# An antibody Fv against a bacterial PAC domain-containing protein

The starting design is an antibody Fv modelled against the loops and helices of a bacterial PAC domain-containing protein.

Starting design: VH: EVQLQQSGAELVRAGSSVKMSCKASGYTFTRHYMNWVKQRPGQGLEWIGYIFPGSGTTKYNEKFKGKTTLTVDKSSSTAYMQLRSLTSEDSAVYFCARRDGGTMTFAFAYWGQGTTLTVSS VL: DIQMTQTTSSLSASLGDRVTISCRASQDIVEFLNWYQQKPDGTVSLLIYYADELHSGVPSRFSGSGSGTDYSLTISNLEQEDIATYFCQQAASLPFTFGGGTKLEIK

Target: MLFDKMSADMVKALIETIPAEITVIDANDEVVGWNKHETRVFRRPMTAMGMNFRQCHPQKSLDLVERLVGELKAGTRDKATFWIDLEVVKGEPKHKMLIEFYALRDDKGNYLGCLEFTQDVQEIRELQGQRRLMD

Backbone model:
Amino acid sequence: MLFDKMSADMVKALIETIPAEITVIDANDEVVGWNKHETRVFRRPMTAMGMNFRQCHPQKSLDLVERLVGELKAGTRDKATFWIDLEVVKGEPKHKMLIEFYALRDDKGNYLGCLEFTQDVQEIRELQGQRRLMD
Amino acid sequence: EVQLQQSGAELVRAGSSVKMSCKASGYTFTRHYMNWVKQRPGQGLEWIGYIFPGSGTTKYNEKFKGKTTLTVDKSSSTAYMQLRSLTSEDSAVYFCARRDGGTMTFAFAYWGQGTTLTVSS
Amino acid sequence: DIQMTQTTSSLSASLGDRVTISCRASQDIVEFLNWYQQKPDGTVSLLIYYADELHSGVPSRFSGSGSGTDYSLTISNLEQEDIATYFCQQAASLPFTFGGGTKLEIK
């Protein structure tokens, strides 16, 4: 397998280093892990571990969440992407936050769960020109 | 409007069991955890546990394992708490409570009115 | 388990006073700290969540503050209806735990 040489510590470091906030939800819709516990914008208390992820959504969005999860499980959708404006620092201009959901599947295509992948893209939106390696 | 209506006061003998209810309305019952909290007279609050009605999955405070059983009836949107082997230490007001959805704060925004349990010798 | 301590169990104050109620956690709870009001009739209401966020419908004379292990609830311009017992609660780790409560009385 392509990943057989990666130790558990290497995998942990990889996940912690990815420049995004990651949350993993299993096939039973329960939260099983996240990265950047101490530094993430969307803070998660340890009480969230093992809980059904629907409890993280306001009532008004639950019908959409159910449709999304149903499509991911059925294999008719592999991802969803949306974005919001968020006040990351009180009193400062809002940042554009890109939020994505990805189905996680095994080699046979069976649904294993869902990846939530969140990025603060405000600085990316403002990039100008080119910057070469080590400039 | 979210409402949690609890069953009436209970007077029971030590050694017996009791089952109290919390009927939910104003939201999709199967999509939100139902929590239970104990308050002895003039004392603080203790979290007992929760149940997720959609799956029946429960989590208990270790202090209450063996004492309590949490169940639901999805068709009536009603959560139940059974207490067994009652002693005077079980005399208390018991609340059901639901978290505020859409926040990661896990704050109990909705509370039932409480059920008073009195255990007599 | 995370222990929540409210060292003041009872507090007397006059109408119009500014009152501060303290709450300490046995470890860092990262602002996952909520405040509840229990009226004399037993009714429990959420006041403050996430240390300093005012719950909808709660009067602005209530405010929360703190970080790490030390938190407080402040009531400015105390009113008769504020006679109650105030509880802090941590939501950082299961089991959820509450402080012992601070009973506020008007003298």

Numbering is sequential along each chain. Antibody residues are marked heavy or light, and unmarked residues belong to the target. The heavy loops cover a surface from Arg44 to Glu66, while the light loops meet Arg43 through Thr47 and reach Lys90. All structures here are predictions, and each verdict on binding comes from scoring their interfaces, with nothing measured.

## The heavy loops and the light-chain flank

Q: Round 1 tries heavy Gly102Val and heavy Phe106Asp. The glycine shares a backbone hydrogen bond with His57, and the phenylalanine lies against Pro45, Thr47, Ala48, Met51 and Gln55. What happens?

A: Predicted binding hardly changes, so the start remains the working design. The valine touches Pro58 and the aspartate hydrogen-bonds to Thr47, perhaps offsetting the lost contacts.

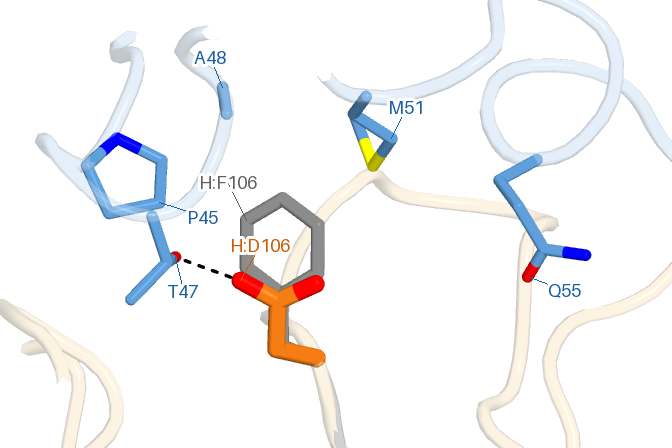
Heavy Phe106Asp, old side chain gray and new orange, with target Pro45, Thr47 and Met51 in blue. The close-ups each come from a single predicted structure, whose polar contacts are dashed; the discussion ignores those that don't recur across predictions.

Q: Heavy Arg31 touches Leu62 and forms salt bridges with Asp63 and Glu66. Heavy Tyr33 contacts Met51, Asn52 and Gln55, hydrogen-bonding to the Asn52 backbone. What do heavy Arg31Glu and heavy Tyr33Asn do in round 2?

A: They are expected to reduce affinity greatly. No reliable binding arrangement emerges. Repulsion between the glutamate and the acidic patch may contribute.

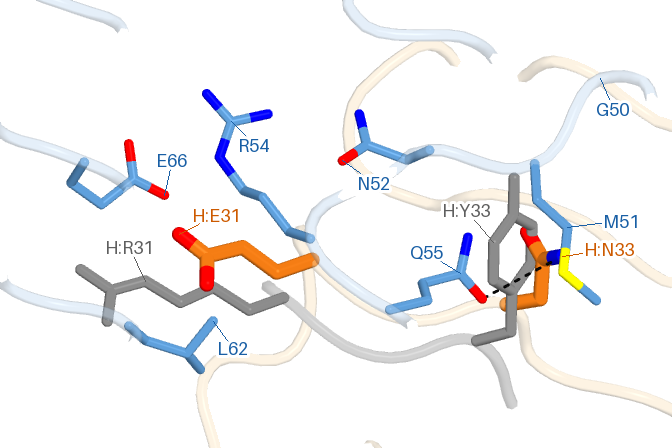
Heavy Arg31Glu and Tyr33Asn, with target Asn52, Leu62 and Glu66.

Q: Round 3 revisits those contacts with heavy Arg31His and heavy Tyr33Trp, adding light Ala92Pro where the backbone hydrogen-bonds to Met46 and Thr47. How does it fare?

A: It is far inferior by the score, and its placement is uncertain. Proline lacks a backbone NH and tryptophan adds bulk, so either could disturb the fit.

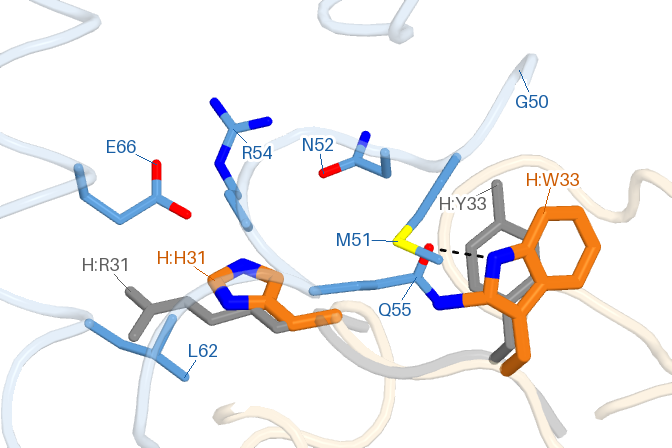
Heavy Arg31His and Tyr33Trp, with target Met51, Gln55 and Glu66.

Q: Round 4 combines heavy Gly102Tyr, at the backbone link to His57, with light Phe96Pro, removing a ring beside Thr47. What follows?

A: The variant is predicted to bind far worse and cannot be placed reliably. Both substitutions restrict the backbone and might distort their loops.

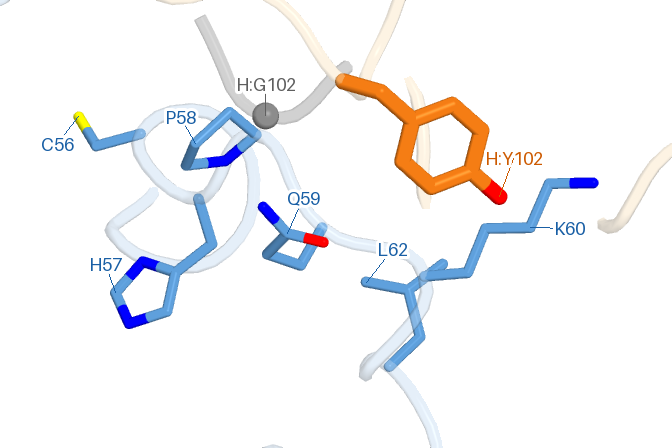
Heavy Gly102Tyr, with target His57, Pro58 and Gln59.

Q: Light Phe32 rests against Arg43, Arg44 and Pro45, and light Glu53 forms a salt bridge with Lys90. What comes of light Phe32Ile and light Glu53Asp in round 5?

A: The pair is expected to reduce affinity. Isoleucine keeps only Pro45 and aspartate loses the bridge, probably because both have less reach.

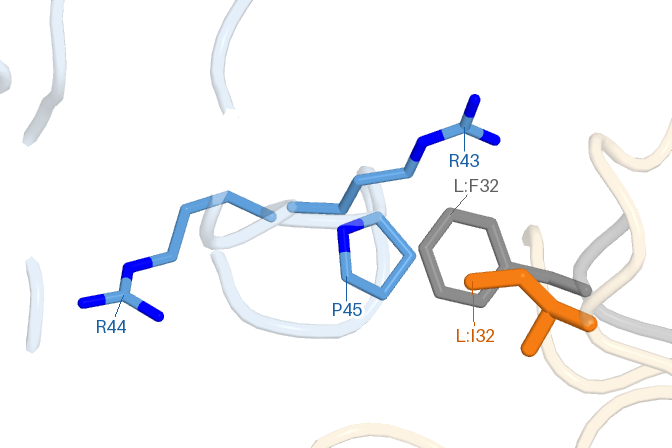
Light Phe32Ile, with target Arg43, Arg44 and Pro45.

Q: Round 6 makes heavy Tyr33Trp and heavy Phe106Ser, replacing rings that both touch Met51 and Gln55. What is the effect?

A: By the score, the result is far inferior. Its contacts are uncertain, but enlarging one ring while removing the other may spoil their shared packing.

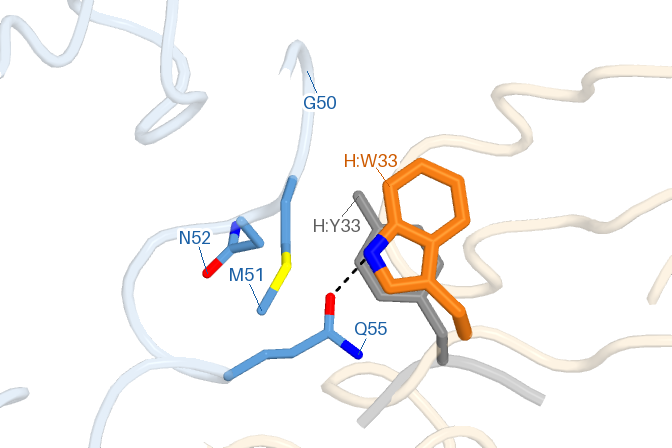
Heavy Tyr33Trp, with target Met51, Asn52 and Gln55.

Q: Round 7 makes heavy Arg31Ser at the acidic patch, heavy Tyr33Ala beside Asn52, and heavy Met104Phe where methionine touches Arg44 and Cys56. How does it compare?

A: Expected affinity is about the same, and the start is still the working design. Serine meets Arg54, the alanine backbone hydrogen-bonds to Gln55, and phenylalanine finds Phe42. These contacts, plus a hydrogen bond from heavy Thr57 to Glu30, may compensate for those lost.

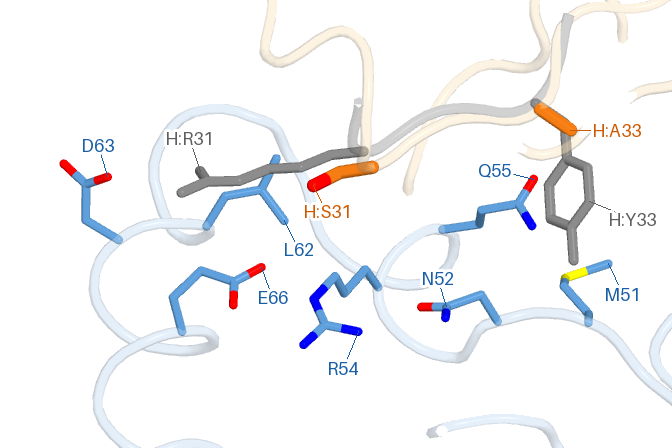
Heavy Arg31Ser and Tyr33Ala, with target Arg54, Gln55 and Glu66.

## Around target Glu66 and Pro45

Q: Round 8 pairs heavy Arg31Gln, at the bridges to Asp63 and Glu66, with light Ala91Ser, where the backbone hydrogen-bonds to Thr47. What results?

A: This design is predicted to bind better and becomes the working design. Glutamine keeps Leu62 and hydrogen-bonds to Glu66, suggesting that a positive charge is unnecessary. Serine retains the Thr47 bond, and the backbone of heavy Gly101 gains one to Gln59. Neither substitution can be credited alone.

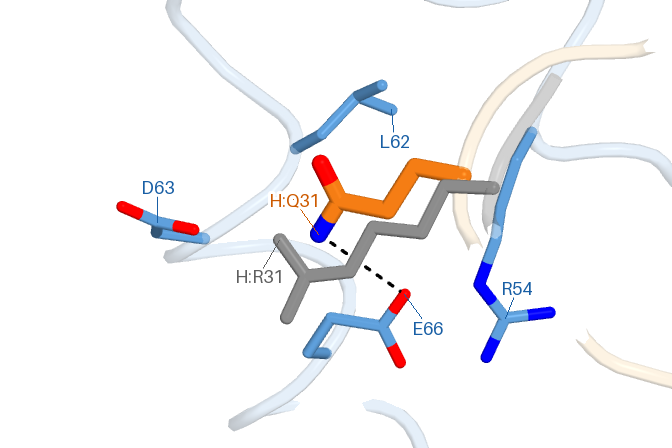
Heavy Arg31Gln, with target Leu62, Asp63 and Glu66.

Q: Round 9 tries heavy Gln31Gly, at the contact with Leu62 and Glu66, and heavy Thr103Arg, where threonine has no stable partner. What happens?

A: Together they are expected to reduce affinity sharply. Glycine only grazes Arg54, Gln55 and Leu62, as arginine does Val41 and Phe42. Losing the Glu66 bond plausibly contributes.

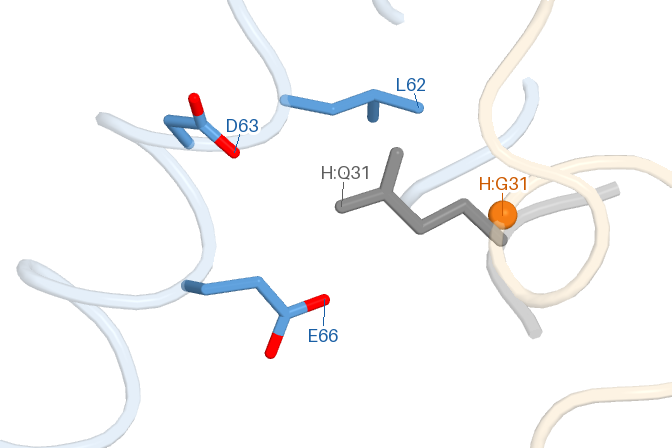
Heavy Gln31Gly, with target Leu62, Asp63 and Glu66.

Q: Round 10 makes light Phe32Met over Arg43 to Pro45, plus light Ser91Ala and light Leu94Thr, both at contacts with Thr47. How does it fare?

A: It is predicted to bind far worse. Methionine holds only Pro45, and threonine scarcely reaches Thr47. The restored alanine keeps its bond, but light Ala92 and light Ser93 lose theirs to Thr47, suggesting a loosened loop.

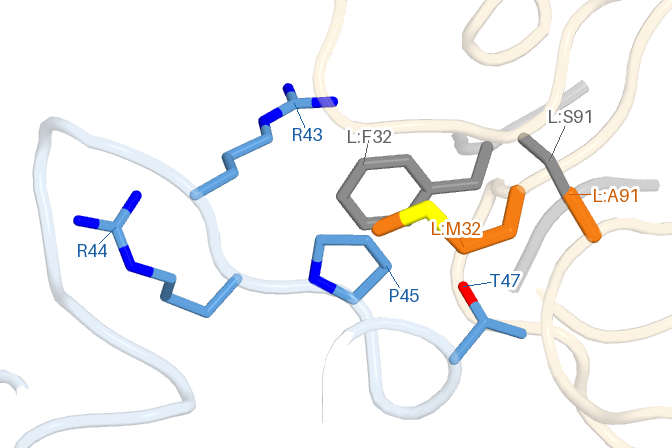
Light Phe32Met and Ser91Ala, with target Arg43, Pro45 and Thr47.

Q: Round 11 joins heavy Tyr50Trp, at a contact with Met51, to light Phe32Ile, over Arg43 to Pro45. What follows?

A: The variant is inferior by the score. Tryptophan keeps Met51 and adds Thr47, but isoleucine again loses both arginines, the likelier cause.

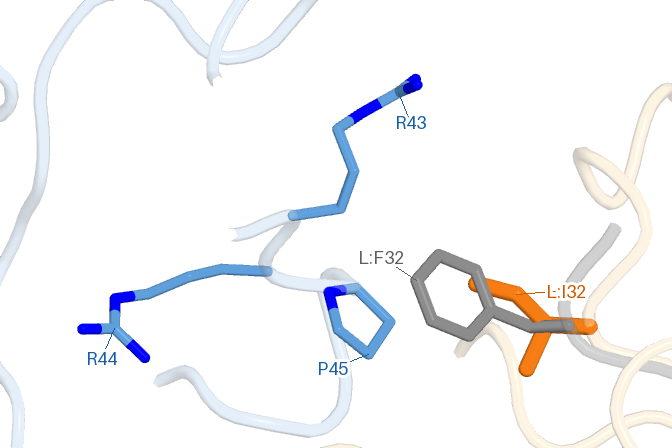
Light Phe32Ile, with target Arg43, Arg44 and Pro45.

Q: Heavy Gln31 engages Leu62 and Glu66, while the light Ala92 backbone holds Met46 and Thr47. What do heavy Gln31Asn and light Ala92Ser do in round 12?

A: They are expected to reduce affinity. Serine preserves the backbone bonds. Asparagine touches Arg54 and Leu62 but misses Glu66, probably because it is one carbon shorter.

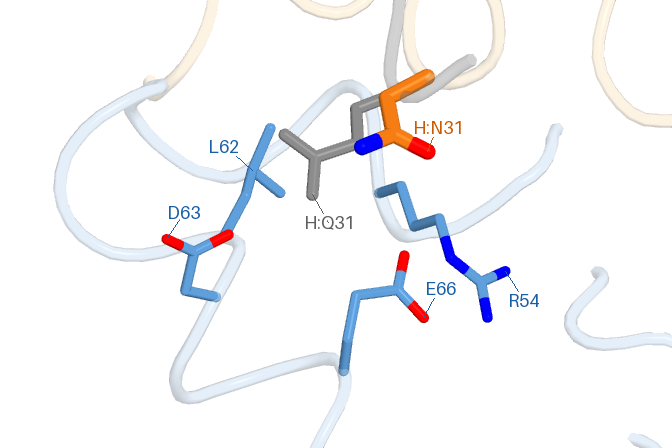
Heavy Gln31Asn, with target Arg54, Leu62 and Glu66.

## Around target Met51 and Thr47

Q: Round 13 makes heavy Tyr33Leu, heavy Phe52Leu and light Phe32Gln. The heavy rings meet at Asn52, and the light ring covers Arg43 to Pro45. What is the effect?

A: The design is predicted to bind far worse, with no dependable structure for the complex. Removing so much flat packing surface at once may be responsible.

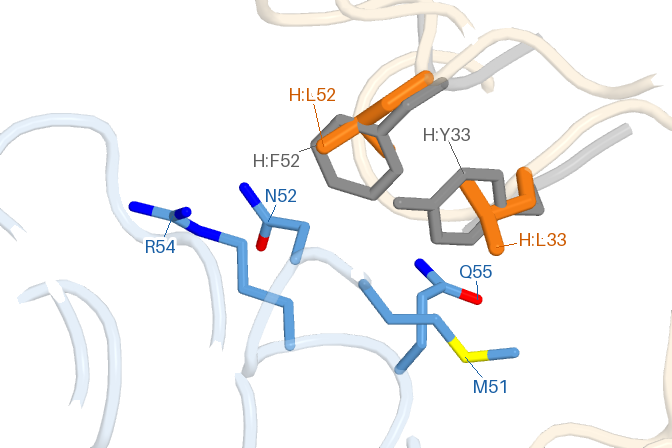
Heavy Tyr33Leu and Phe52Leu, with target Met51, Asn52 and Gln55.

Q: Round 14 tries light Ala92Glu, at the backbone bonds to Met46 and Thr47, and light Phe96Tyr, at the ring against Thr47. How does it compare?

A: The pair is expected to enhance affinity and joins the working design. Glutamate keeps the backbone pairing, lies against Met46 and adds a hydrogen bond to that residue's backbone. Tyrosine still touches Thr47. The closer hold on Met46 may explain the gain, though either substitution could contribute.

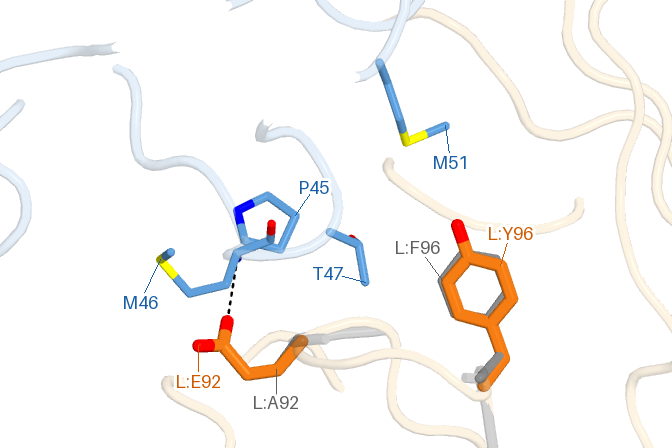
Light Ala92Glu and Phe96Tyr, with target Met46 and Thr47.

Q: Round 15 makes heavy Arg99Tyr, heavy Thr103Gly and light Ser93Met. In the working design, the arginine touches Met51 and hydrogen-bonds to Thr47 and Gln55, the threonine meets Phe42, and the serine grazes Thr47. What results?

A: The variant is superior by the score and becomes the working design. Tyrosine keeps only Met51, glycine has no stable partner, and methionine merely brushes Thr47, so these contacts do not explain the gain. The loops may settle differently, since heavy Gly101 now hydrogen-bonds to Gln55, light Tyr50 hydrogen-bonds to Arg43, and heavy Phe106 reaches Arg44.

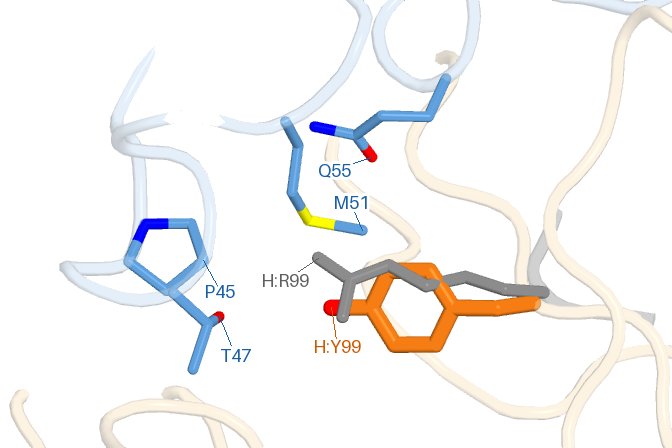
Heavy Arg99Tyr, with target Thr47, Met51 and Gln55.

## The whole interface

The round 15 design is the best overall and is predicted to bind far better than the start, with a confidently modelled interface. Its heavy chain carries Arg31Gln, Arg99Tyr and Thr103Gly, and its light chain carries Ala91Ser, Ala92Glu, Ser93Met and Phe96Tyr.

Final design: VH: EVQLQQSGAELVRAGSSVKMSCKASGYTFTQHYMNWVKQRPGQGLEWIGYIFPGSGTTKYNEKFKGKTTLTVDKSSSTAYMQLRSLTSEDSAVYFCARYDGGGMTFAFAYWGQGTTLTVSS VL: DIQMTQTTSSLSASLGDRVTISCRASQDIVEFLNWYQQKPDGTVSLLIYYADELHSGVPSRFSGSGSGTDYSLTISNLEQEDIATYFCQQSEMLPYTFGGGTKLEIK

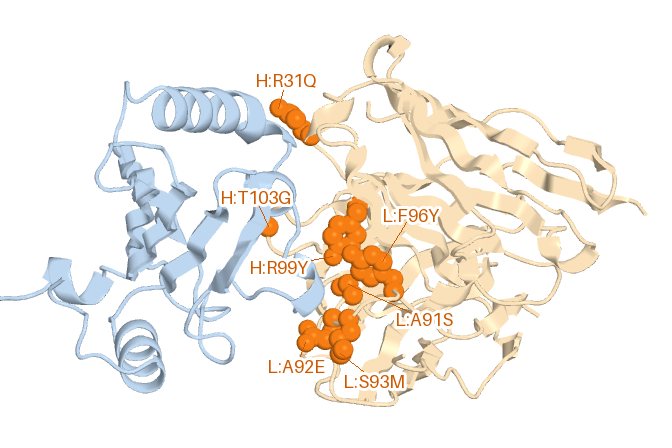
The final complex, with the target pale blue, the binder pale orange and side chains that differ from the start as orange spheres.

On the light chain, the predictions favor an aromatic ring at 32 across Arg43 to Pro45, and acidic residues at 52 and 53 that reach Lys90. They also favor backbone bonds from light 91 and 92 to the Met46–Thr47 segment, supported by glutamate at light 92, leucine at light 94 and a ring at light 96.

On the heavy chain, they favor glutamine at 31, long enough to reach Glu66, rings at 33, 50, 52 and 99 around Met51 and Asn52, and a glycine-rich loop beside Gln55. Heavy Met104 and heavy Phe106 supply packing from Phe42 to Pro45. The rings at heavy 33 and 106 are each dispensable in one combination.

Because substitutions always come in groups, the warnings apply to combinations. The predictions disfavor those that replace light Phe32, put proline at light 92 or 96, shorten heavy Gln31, or place glutamate at heavy 31 or tryptophan at heavy 33.